Student: The target is an acyltransferase from a Lentisphaerota bacterium: MWLLRWMGAGMAWGQKARNLCVQHYVAARLGQKGRGLSIGEGVKLLGPRHIRVGNDVTMAPFVILRAMTAYPWTQPPQTFSPEIVIGDNCFINRFSEISCVRRVVIGANTMIAQNCLIADHNHGYEDPQLSVRAQPLTAEGEVHIGADSWIGANCTIAGNVRVGRHCVIAAHSVVIHDIPDYSVAAGSPAKIIRQYDPADGVWRKMV

The starting nanobody, numbered sequentially, is: EVQLVESGGGLVQAGGSLRLSCVASGIIIEDDFMAWYRQPPGNERDWVATILEDVTNSADSVKGRFTVSRDNAKNTLYLQMNSLEPEDTATYYCWDKEDNIWGQGTLVTVSS

The two are predicted to dock like this:
């Protein structure tokens, strides 16, 4: 038993050293980075020159930031000028993905829990004579997630969506409509279930 | 400096095959949107094939005959051209969209 643990520790050390080298390379490719950036193992950046990251940002293991410059399945391929902006003190947890063809902005101090998908586009479907894959992506929208927010685990935020500041999106929600500042939303599709009333200083139940 | 250099063109009989290479220097092309274009004599550049990550696509006129691939270890883009036709005669260019860099081109002539 101890030999297997010793061999496991040696393999973990070698993996840790290789991961540190890869993390340095990954960070160096960003279009802009602040100080205090923490990048977990297996983080992938696609289109990194289009990604800007503030100070003290953490990307947990296996996070994917995808700034897509093209959608290759159309004739000819659709092309984009994407931009991903992540504010100071954000934490993006394990296995979450941002997939961007135009613009995704994450405000400061926002937590994105594990297994989330944030995408500023959808597949086109309106031509019944073409496969959905062969139709252009919608590229008209943007996703903005306000500062001081918490996006619960296994959420999808997709399309042209603004989530306001100080919002909580409950786990397993699908957000396809705007969420005002100081709101709690849940469901698939997500609906506002609580909202702060500054006049009374309370959170009101909306559902 | 940053450049793309195509090679592998030449004269080939109809029905033959060629493999074009595009070697990049000064940039790393891994995961970039890369494309092959061709310019027939007296005409504008036409799109031929693209690769983004591991996903490829090609123009209908060459689909099934041309295959694009990338070797990241060699920082090289390839175009395998099979079943060549006289209409495939053109100067072939590689393009990296991310840096908007074109190669100098390599001439392919397909004789009947």
């Amino acid at each position: 038993m101890w030999l297997l643990r010793w061999m496991g520790a040696g393999m973990a050390w070698g993996q840790k050293a290789r991961n540190l080298c890869v993390q340095h390379y990954v960070a160096a490719r960003l279009g802009q980075k602040g100080r205090g950036l923490s990048i977990g193992e297996g983080v992938k950046l696609l289109g990194p020159r289009h990604i800007r990251v503030g100070n003290d940002v953490t990307m947990a293991p296996f996070v994917i930031l995808r700034a897509m410059t093209a959608y290759p399945w159309t004739q000819p391929p659709q092309t984009f000028s994407p931009e991903i902006v992540i504010g100071d003190n954000c934490f993006i947890n394990r296995f979450s993905e941002i997939s961007c063809v135009r613009r995704v902005v994450i405000g400061a101090n926002t937590m994105i829990a594990q297994n989330c998908l944030i995408a500023d586009h959808n597949h086109g479907y309106e031509d019944p004579q073409l496969s959905v894959r062969a139709q252009p992506l919608t590229a008209e929208g943007e996703v903005h997630i306000g500062a001081d927010s918490w996006i619960g685990a296994n959420c999808t935020i997709a399309g042209n969506v603004r989530v306001g500041r100080h919002c909580v999106i409950a786990a397993h929600s699908v957000v396809i409509h705007d969420i005002p500042d100081y709101s709690v939303a849940a469901g698939s599709p997500a609906k506002i279930i609580r909202q702060y009333d500054p006049a009374d200083g309370v959170w009101r139940k909306m559902v | 400096e940053v450049q793309l250099v195509e090679s592998g063109g030449g004269l080939v009989q109809a029905g033959g095959s060629l493999r074009l290479s595009c070697v990049a220097s000064g940039i790393i092309i891994e995961d970039d949107f890369m494309a092959w274009y061709r310019q027939p004599p007296g005409n504008e550049r036409d799109w031929v094939a693209t690769i983004l990550e591991d996903v490829t696509n090609s123009a209908d006129s060459v689909k099934g005959r041309f295959t694009v691939s990338r070797d990241n270890a060699k920082n090289t883009l390839y175009l395998q051209m099979n079943s060549l036709e006289p209409e495939d005669t053109a100067t072939y260019y590689c393009w990296d969209k991310e840096d908007n860099i074109w190669g100098q081109g390599t001439l392919v002539t397909v004789s009947s």

Tutor: All structures and binding effects here are computed predictions, not measurements.

Student: Could Ile28Thr+Glu53Asp give the binder a tighter hold?

Tutor: No, the predicted hold stays similar. In CDR1, position 28 loses a faint contact with target Tyr25. In CDR2, the shorter Asp53 drops the salt bridge to target Arg66 and only grazes Leu46. Neither substitution is kept.

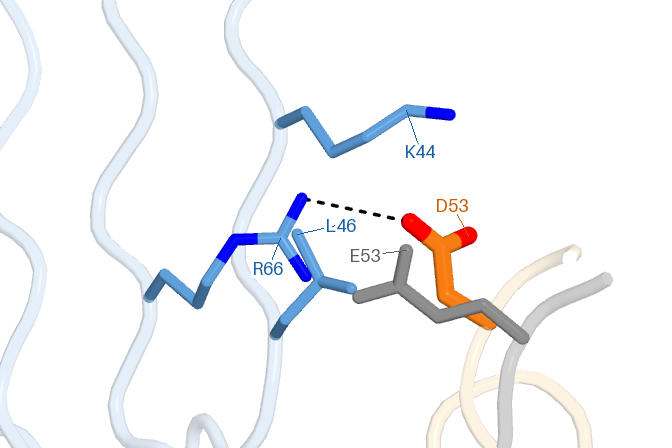
Glu53Asp near target Lys44, Leu46 and Arg66, with the old side chain gray, the new orange and target residues blue. Only one of the repeated predictions is pictured each time, with dashes for its possible hydrogen bonds; the description keeps to bonds found in a majority of the models.

Student: Is binding preserved with Asp31Met+Asp99Thr?

Tutor: Essentially, in the prediction. Met31 in CDR1 makes no lasting contact, and Thr99 in CDR3 gives up a salt bridge to target Arg49. New packing by binder Glu30 and Leu52 may compensate. The starting design stays.

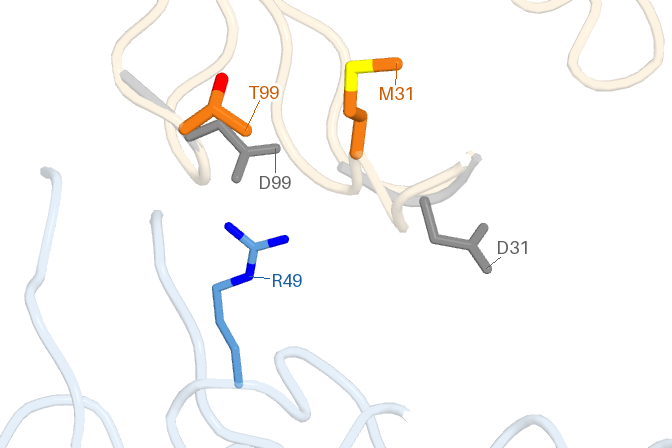
Asp31Met+Asp99Thr near target Arg49, with the old binder laid onto the new pose.

Student: Imagine Phe33Asn+Glu98Lys. How would affinity compare?

Tutor: Predicted affinity is far lower, with no reliable pose. Phe33 in CDR1 normally rests against target Ala70 and Pro77, while Glu98 in CDR3 pairs with target Arg49 and hydrogen-bonds to His50 and Thr69. Losing the ring and bringing a positive charge toward arginine could both hurt.

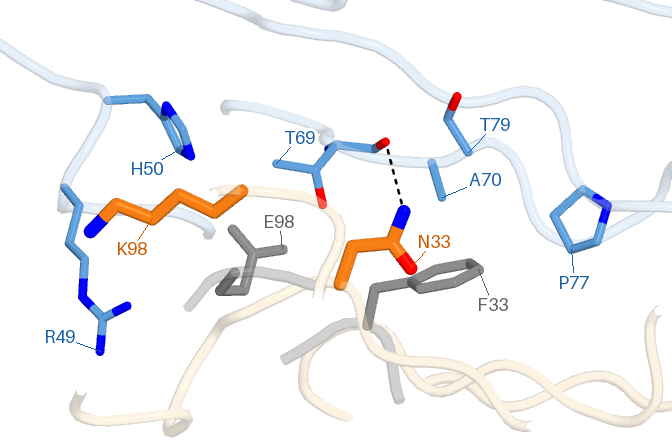
Phe33Asn+Glu98Lys near target Arg49, His50, Ala70 and Pro77.

Student: Is Phe33Ile+Asp99Trp an improvement or a regression?

Tutor: A predicted regression, with uncertain placement. Isoleucine is hydrophobic but lacks a flat face for target Pro77. Tryptophan removes a salt bridge that already looks dispensable, though its bulk may matter.

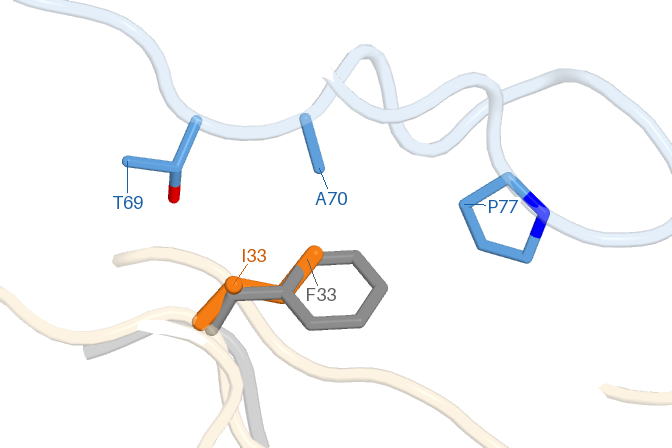
Phe33Ile near target Thr69, Ala70 and Pro77.

Student: Does Ser58Ala+Ala59Asp improve, impair or maintain binding?

Tutor: It likely impairs it, and the modelled pose is unreliable. Both CDR2 positions lie by target Gln75. Ser58 bonds to it through backbone, which alanine also has, and Ala59 only brushes it, so contacts leave this unexplained.

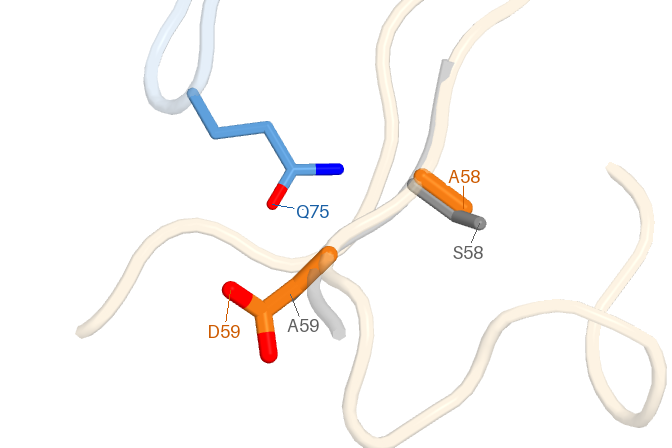
Ser58Ala+Ala59Asp near target Gln75.

Student: Could Ile28Val+Glu53Ile tighten the hold?

Tutor: No, the predicted hold is looser, without a dependable pose. Valine trims a marginal contact, and isoleucine cannot pair with target Arg66. Their separate effects are unclear.

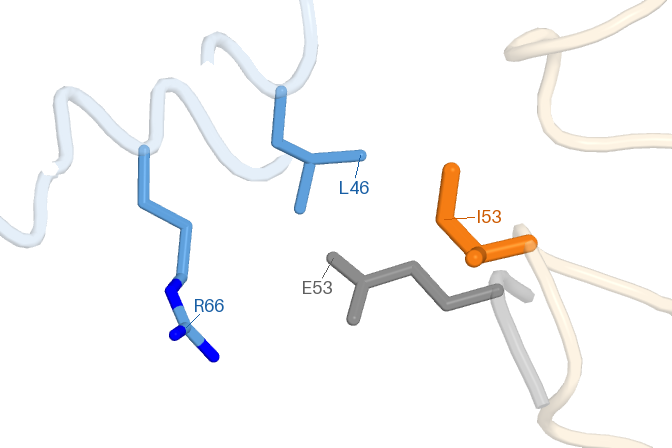
Glu53Ile near target Leu46 and Arg66.

Student: Is binding preserved with Phe33Tyr+Met34Ile?

Tutor: Preserved and improved, by prediction. Tyr33 keeps an aromatic ring against target Ala70 and Pro77, while neighboring position 34 makes no steady target contact before or after. The contacts don't explain the gain, but this becomes the best design so far.

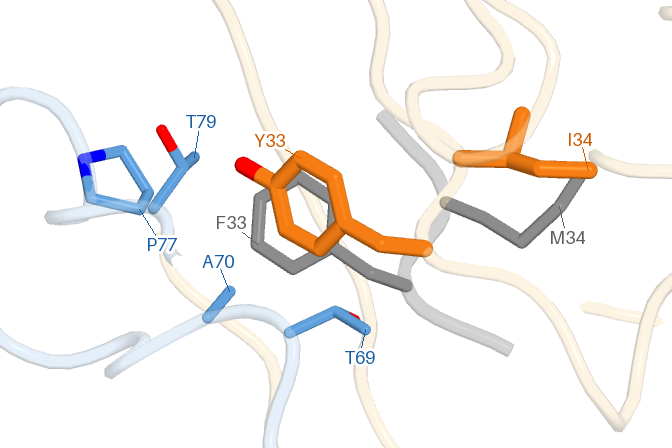
Phe33Tyr+Met34Ile near target Thr69, Ala70, Pro77 and Thr79.

Student: How would affinity compare with Ile28Thr+Asn57Trp added?

Tutor: It is predicted to be far lower, with no trustworthy pose. Asn57 in CDR2 hydrogen-bonds to the backbone of target Pro72 and Thr74, and bulky tryptophan probably cannot copy that. Ile28Thr is tolerated in an earlier pair, so suspicion falls on Trp57.

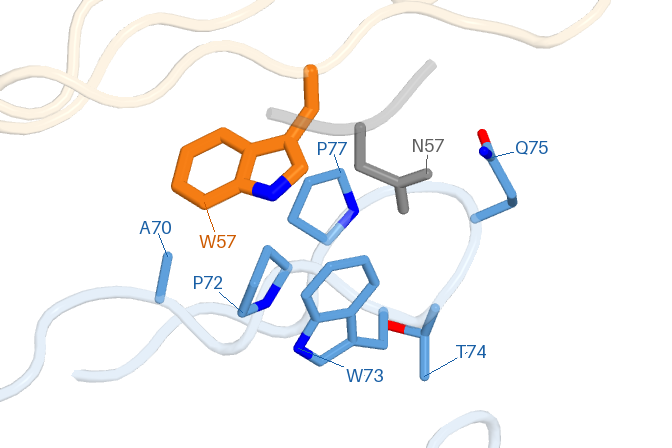
Asn57Trp near target Pro72, Trp73, Thr74 and Gln75.

Student: Is Glu53Leu+Lys97Leu an improvement or a regression?

Tutor: A large predicted regression, with no settled pose. Glu53 in the best design so far pairs with target Lys44 and Arg66. Lys97 in CDR3 lies against target Thr79 and hydrogen-bonds to the Phe80 backbone. Leucine side chains offer neither polar interaction.

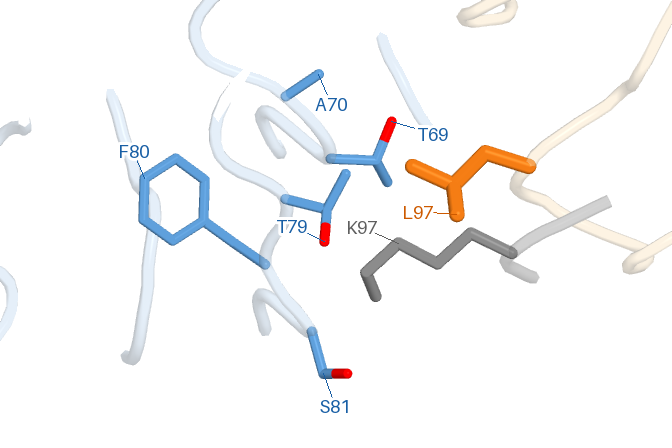
Lys97Leu near target Thr79, Phe80 and Ser81.

Student: What would you estimate for Glu53Val+Ser58Leu?

Tutor: It likely impairs binding. Val53 loses both salt bridges and hardly reaches target Leu46. Leu58 keeps the backbone bond to target Gln75, so the visible loss is at 53.

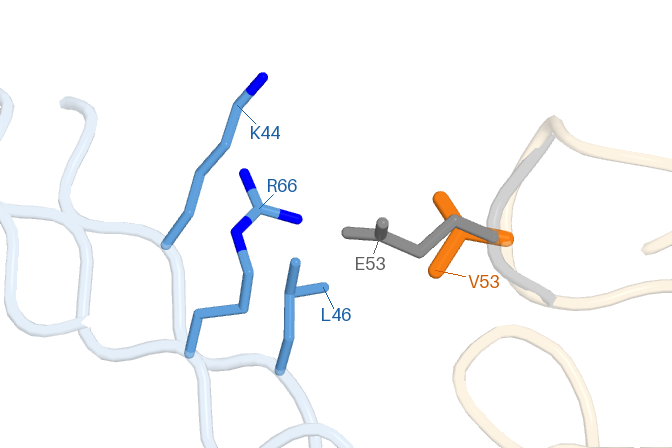
Glu53Val near target Lys44, Leu46 and Arg66.

Student: Could Leu52Phe+Glu53Ile give a tighter hold?

Tutor: No, the modelled hold stays similar, and neither is kept. Phe52 in CDR2 retains target Ala70 and trades Leu46 for Pro72. Ile53 packs against Leu46 without salt bridges, while binder Glu98 gains one to target Arg49. Apparently, losing the acid at 53 can be offset.

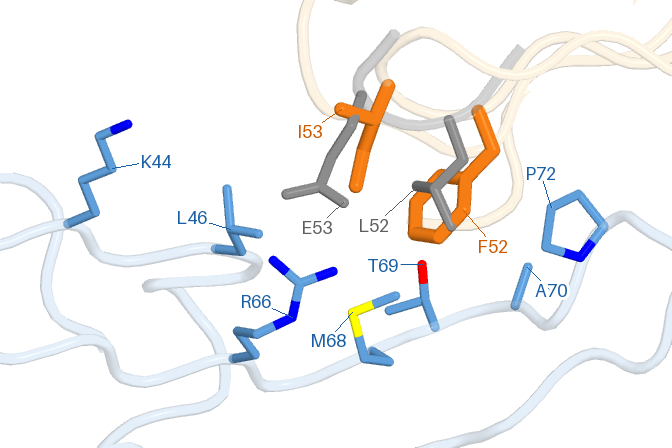
Leu52Phe+Glu53Ile near target Leu46, Arg66, Ala70 and Pro72.

Student: Is binding preserved with Leu52Tyr+Asp99Asn?

Tutor: Yes, and predicted to improve. Tyr52 keeps target Leu46 and Ala70, adds Pro72, and hydrogen-bonds to both backbone and side chain of Thr69. That plausibly outweighs Asn99 losing the salt bridge to target Arg49. Both substitutions carry forward.

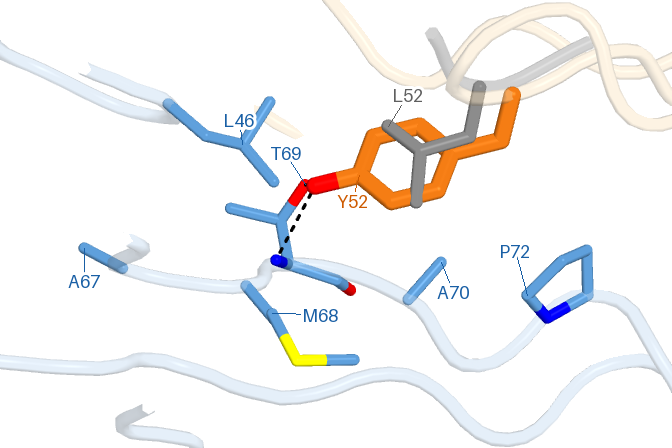
Leu52Tyr near target Leu46, Thr69, Ala70 and Pro72.

Student: Imagine adding Asp32Glu+Asn57Ser. How would affinity compare?

Tutor: Lower, in the prediction. Glu32 in CDR1 preserves a salt bridge to target Arg49. Ser57 keeps the bond to target Pro72 but misses Thr74, perhaps being too short, and binder Thr50 loses contact with target Pro77.

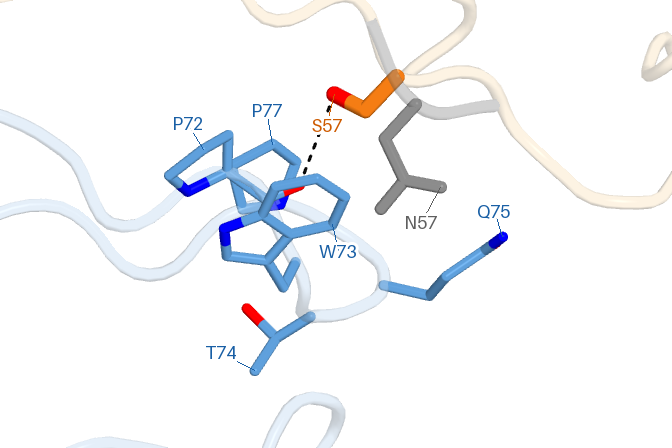
Asn57Ser near target Pro72, Thr74 and Pro77.

Student: Is Tyr33Val+Glu53Met an improvement or a regression?

Tutor: A predicted regression. Val33 touches target Thr69 and Ala70 but no longer reaches Pro77 or Thr79. Met53 keeps target Leu46 without the Arg66 salt bridge, and binder Tyr52 slips off target Pro72. Either substitution could be responsible.

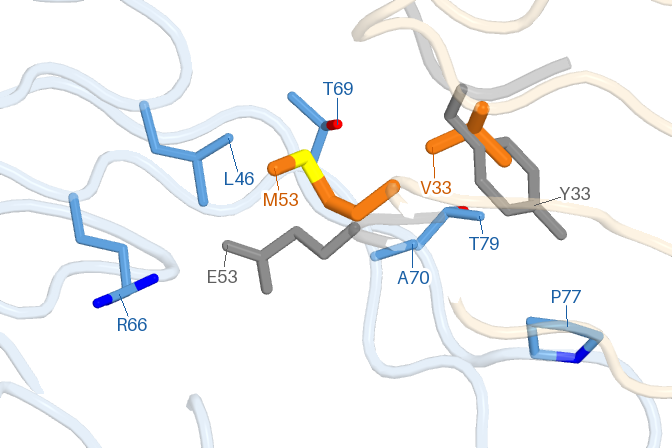
Tyr33Val+Glu53Met near target Leu46, Arg66, Ala70 and Pro77.

Student: Does Glu53Asp+Glu98Asp improve, impair or maintain binding?

Tutor: It likely improves it, and both are kept. This time Asp53 retains target Leu46 and the Arg66 salt bridge. Asp98 turns packing against target Arg49 into a salt bridge, keeps the His50 hydrogen bond and adds packing there. The shorter acid may fit that site better, though neither substitution is tested alone.

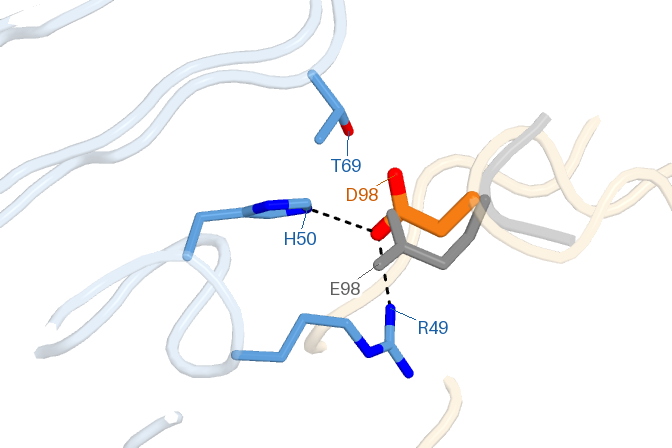
Glu98Asp near target Arg49, His50 and Thr69.

Student: Could Tyr52Phe+Ala59Pro tighten the hold?

Tutor: No, the predicted hold is far looser. Phe52 packs as before but, lacking the hydroxyl, loses both bonds to target Thr69. Pro59 still just skims target Gln75, while binder Asp60 loses its bond to that residue, perhaps because proline constrains the backbone. Both could contribute.

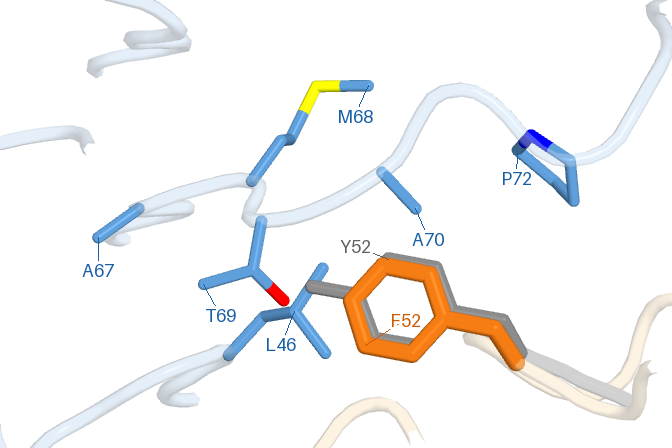
Tyr52Phe near target Leu46, Thr69, Ala70 and Pro72.

Student: Which design comes out best overall?

Tutor: The one with Phe33Tyr+Met34Ile+Leu52Tyr+Glu53Asp+Glu98Asp+Asp99Asn, predicted with a confident interface to bind far better than the start: EVQLVESGGGLVQAGGSLRLSCVASGIIIEDDYIAWYRQPPGNERDWVATIYDDVTNSADSVKGRFTVSRDNAKNTLYLQMNSLEPEDTATYYCWDKDNNIWGQGTLVTVSS

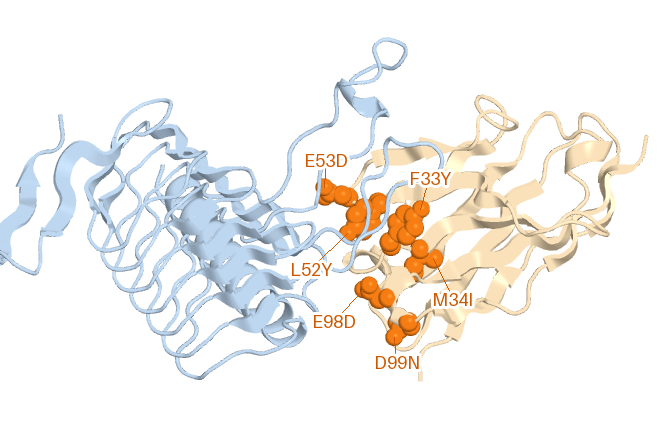
The final complex, target pale blue and binder pale orange, with side chains that differ from the start as orange spheres.

Student: What does this target want from a binder?

Tutor: The predictions favor tyrosines at binder positions 33 and 52: the first against target Ala70, Pro77 and Thr79, the second covering Leu46, Ala70 and Pro72 while hydrogen-bonding to Thr69. They favor acids facing the target's arginines, with binder Asp32 and Asp98 at Arg49, Asp31 at Arg29 and, less strictly, Asp53 at Arg66. Position 99 needs no charge.

They also favor keeping binder Asn57 and Lys97 for bonds to the target backbone, and Ser58 and Asp60 for bonds to target Gln75. Framework Trp47 and CDR2 Val55 pack along the target's proline-rich loop, though neither is varied.

Pairs that remove the ring at 33, replace Asn57, Ala59 or Lys97, or put lysine at 98 all fare worse in the predictions, so those changes are best avoided, even though individual blame is uncertain.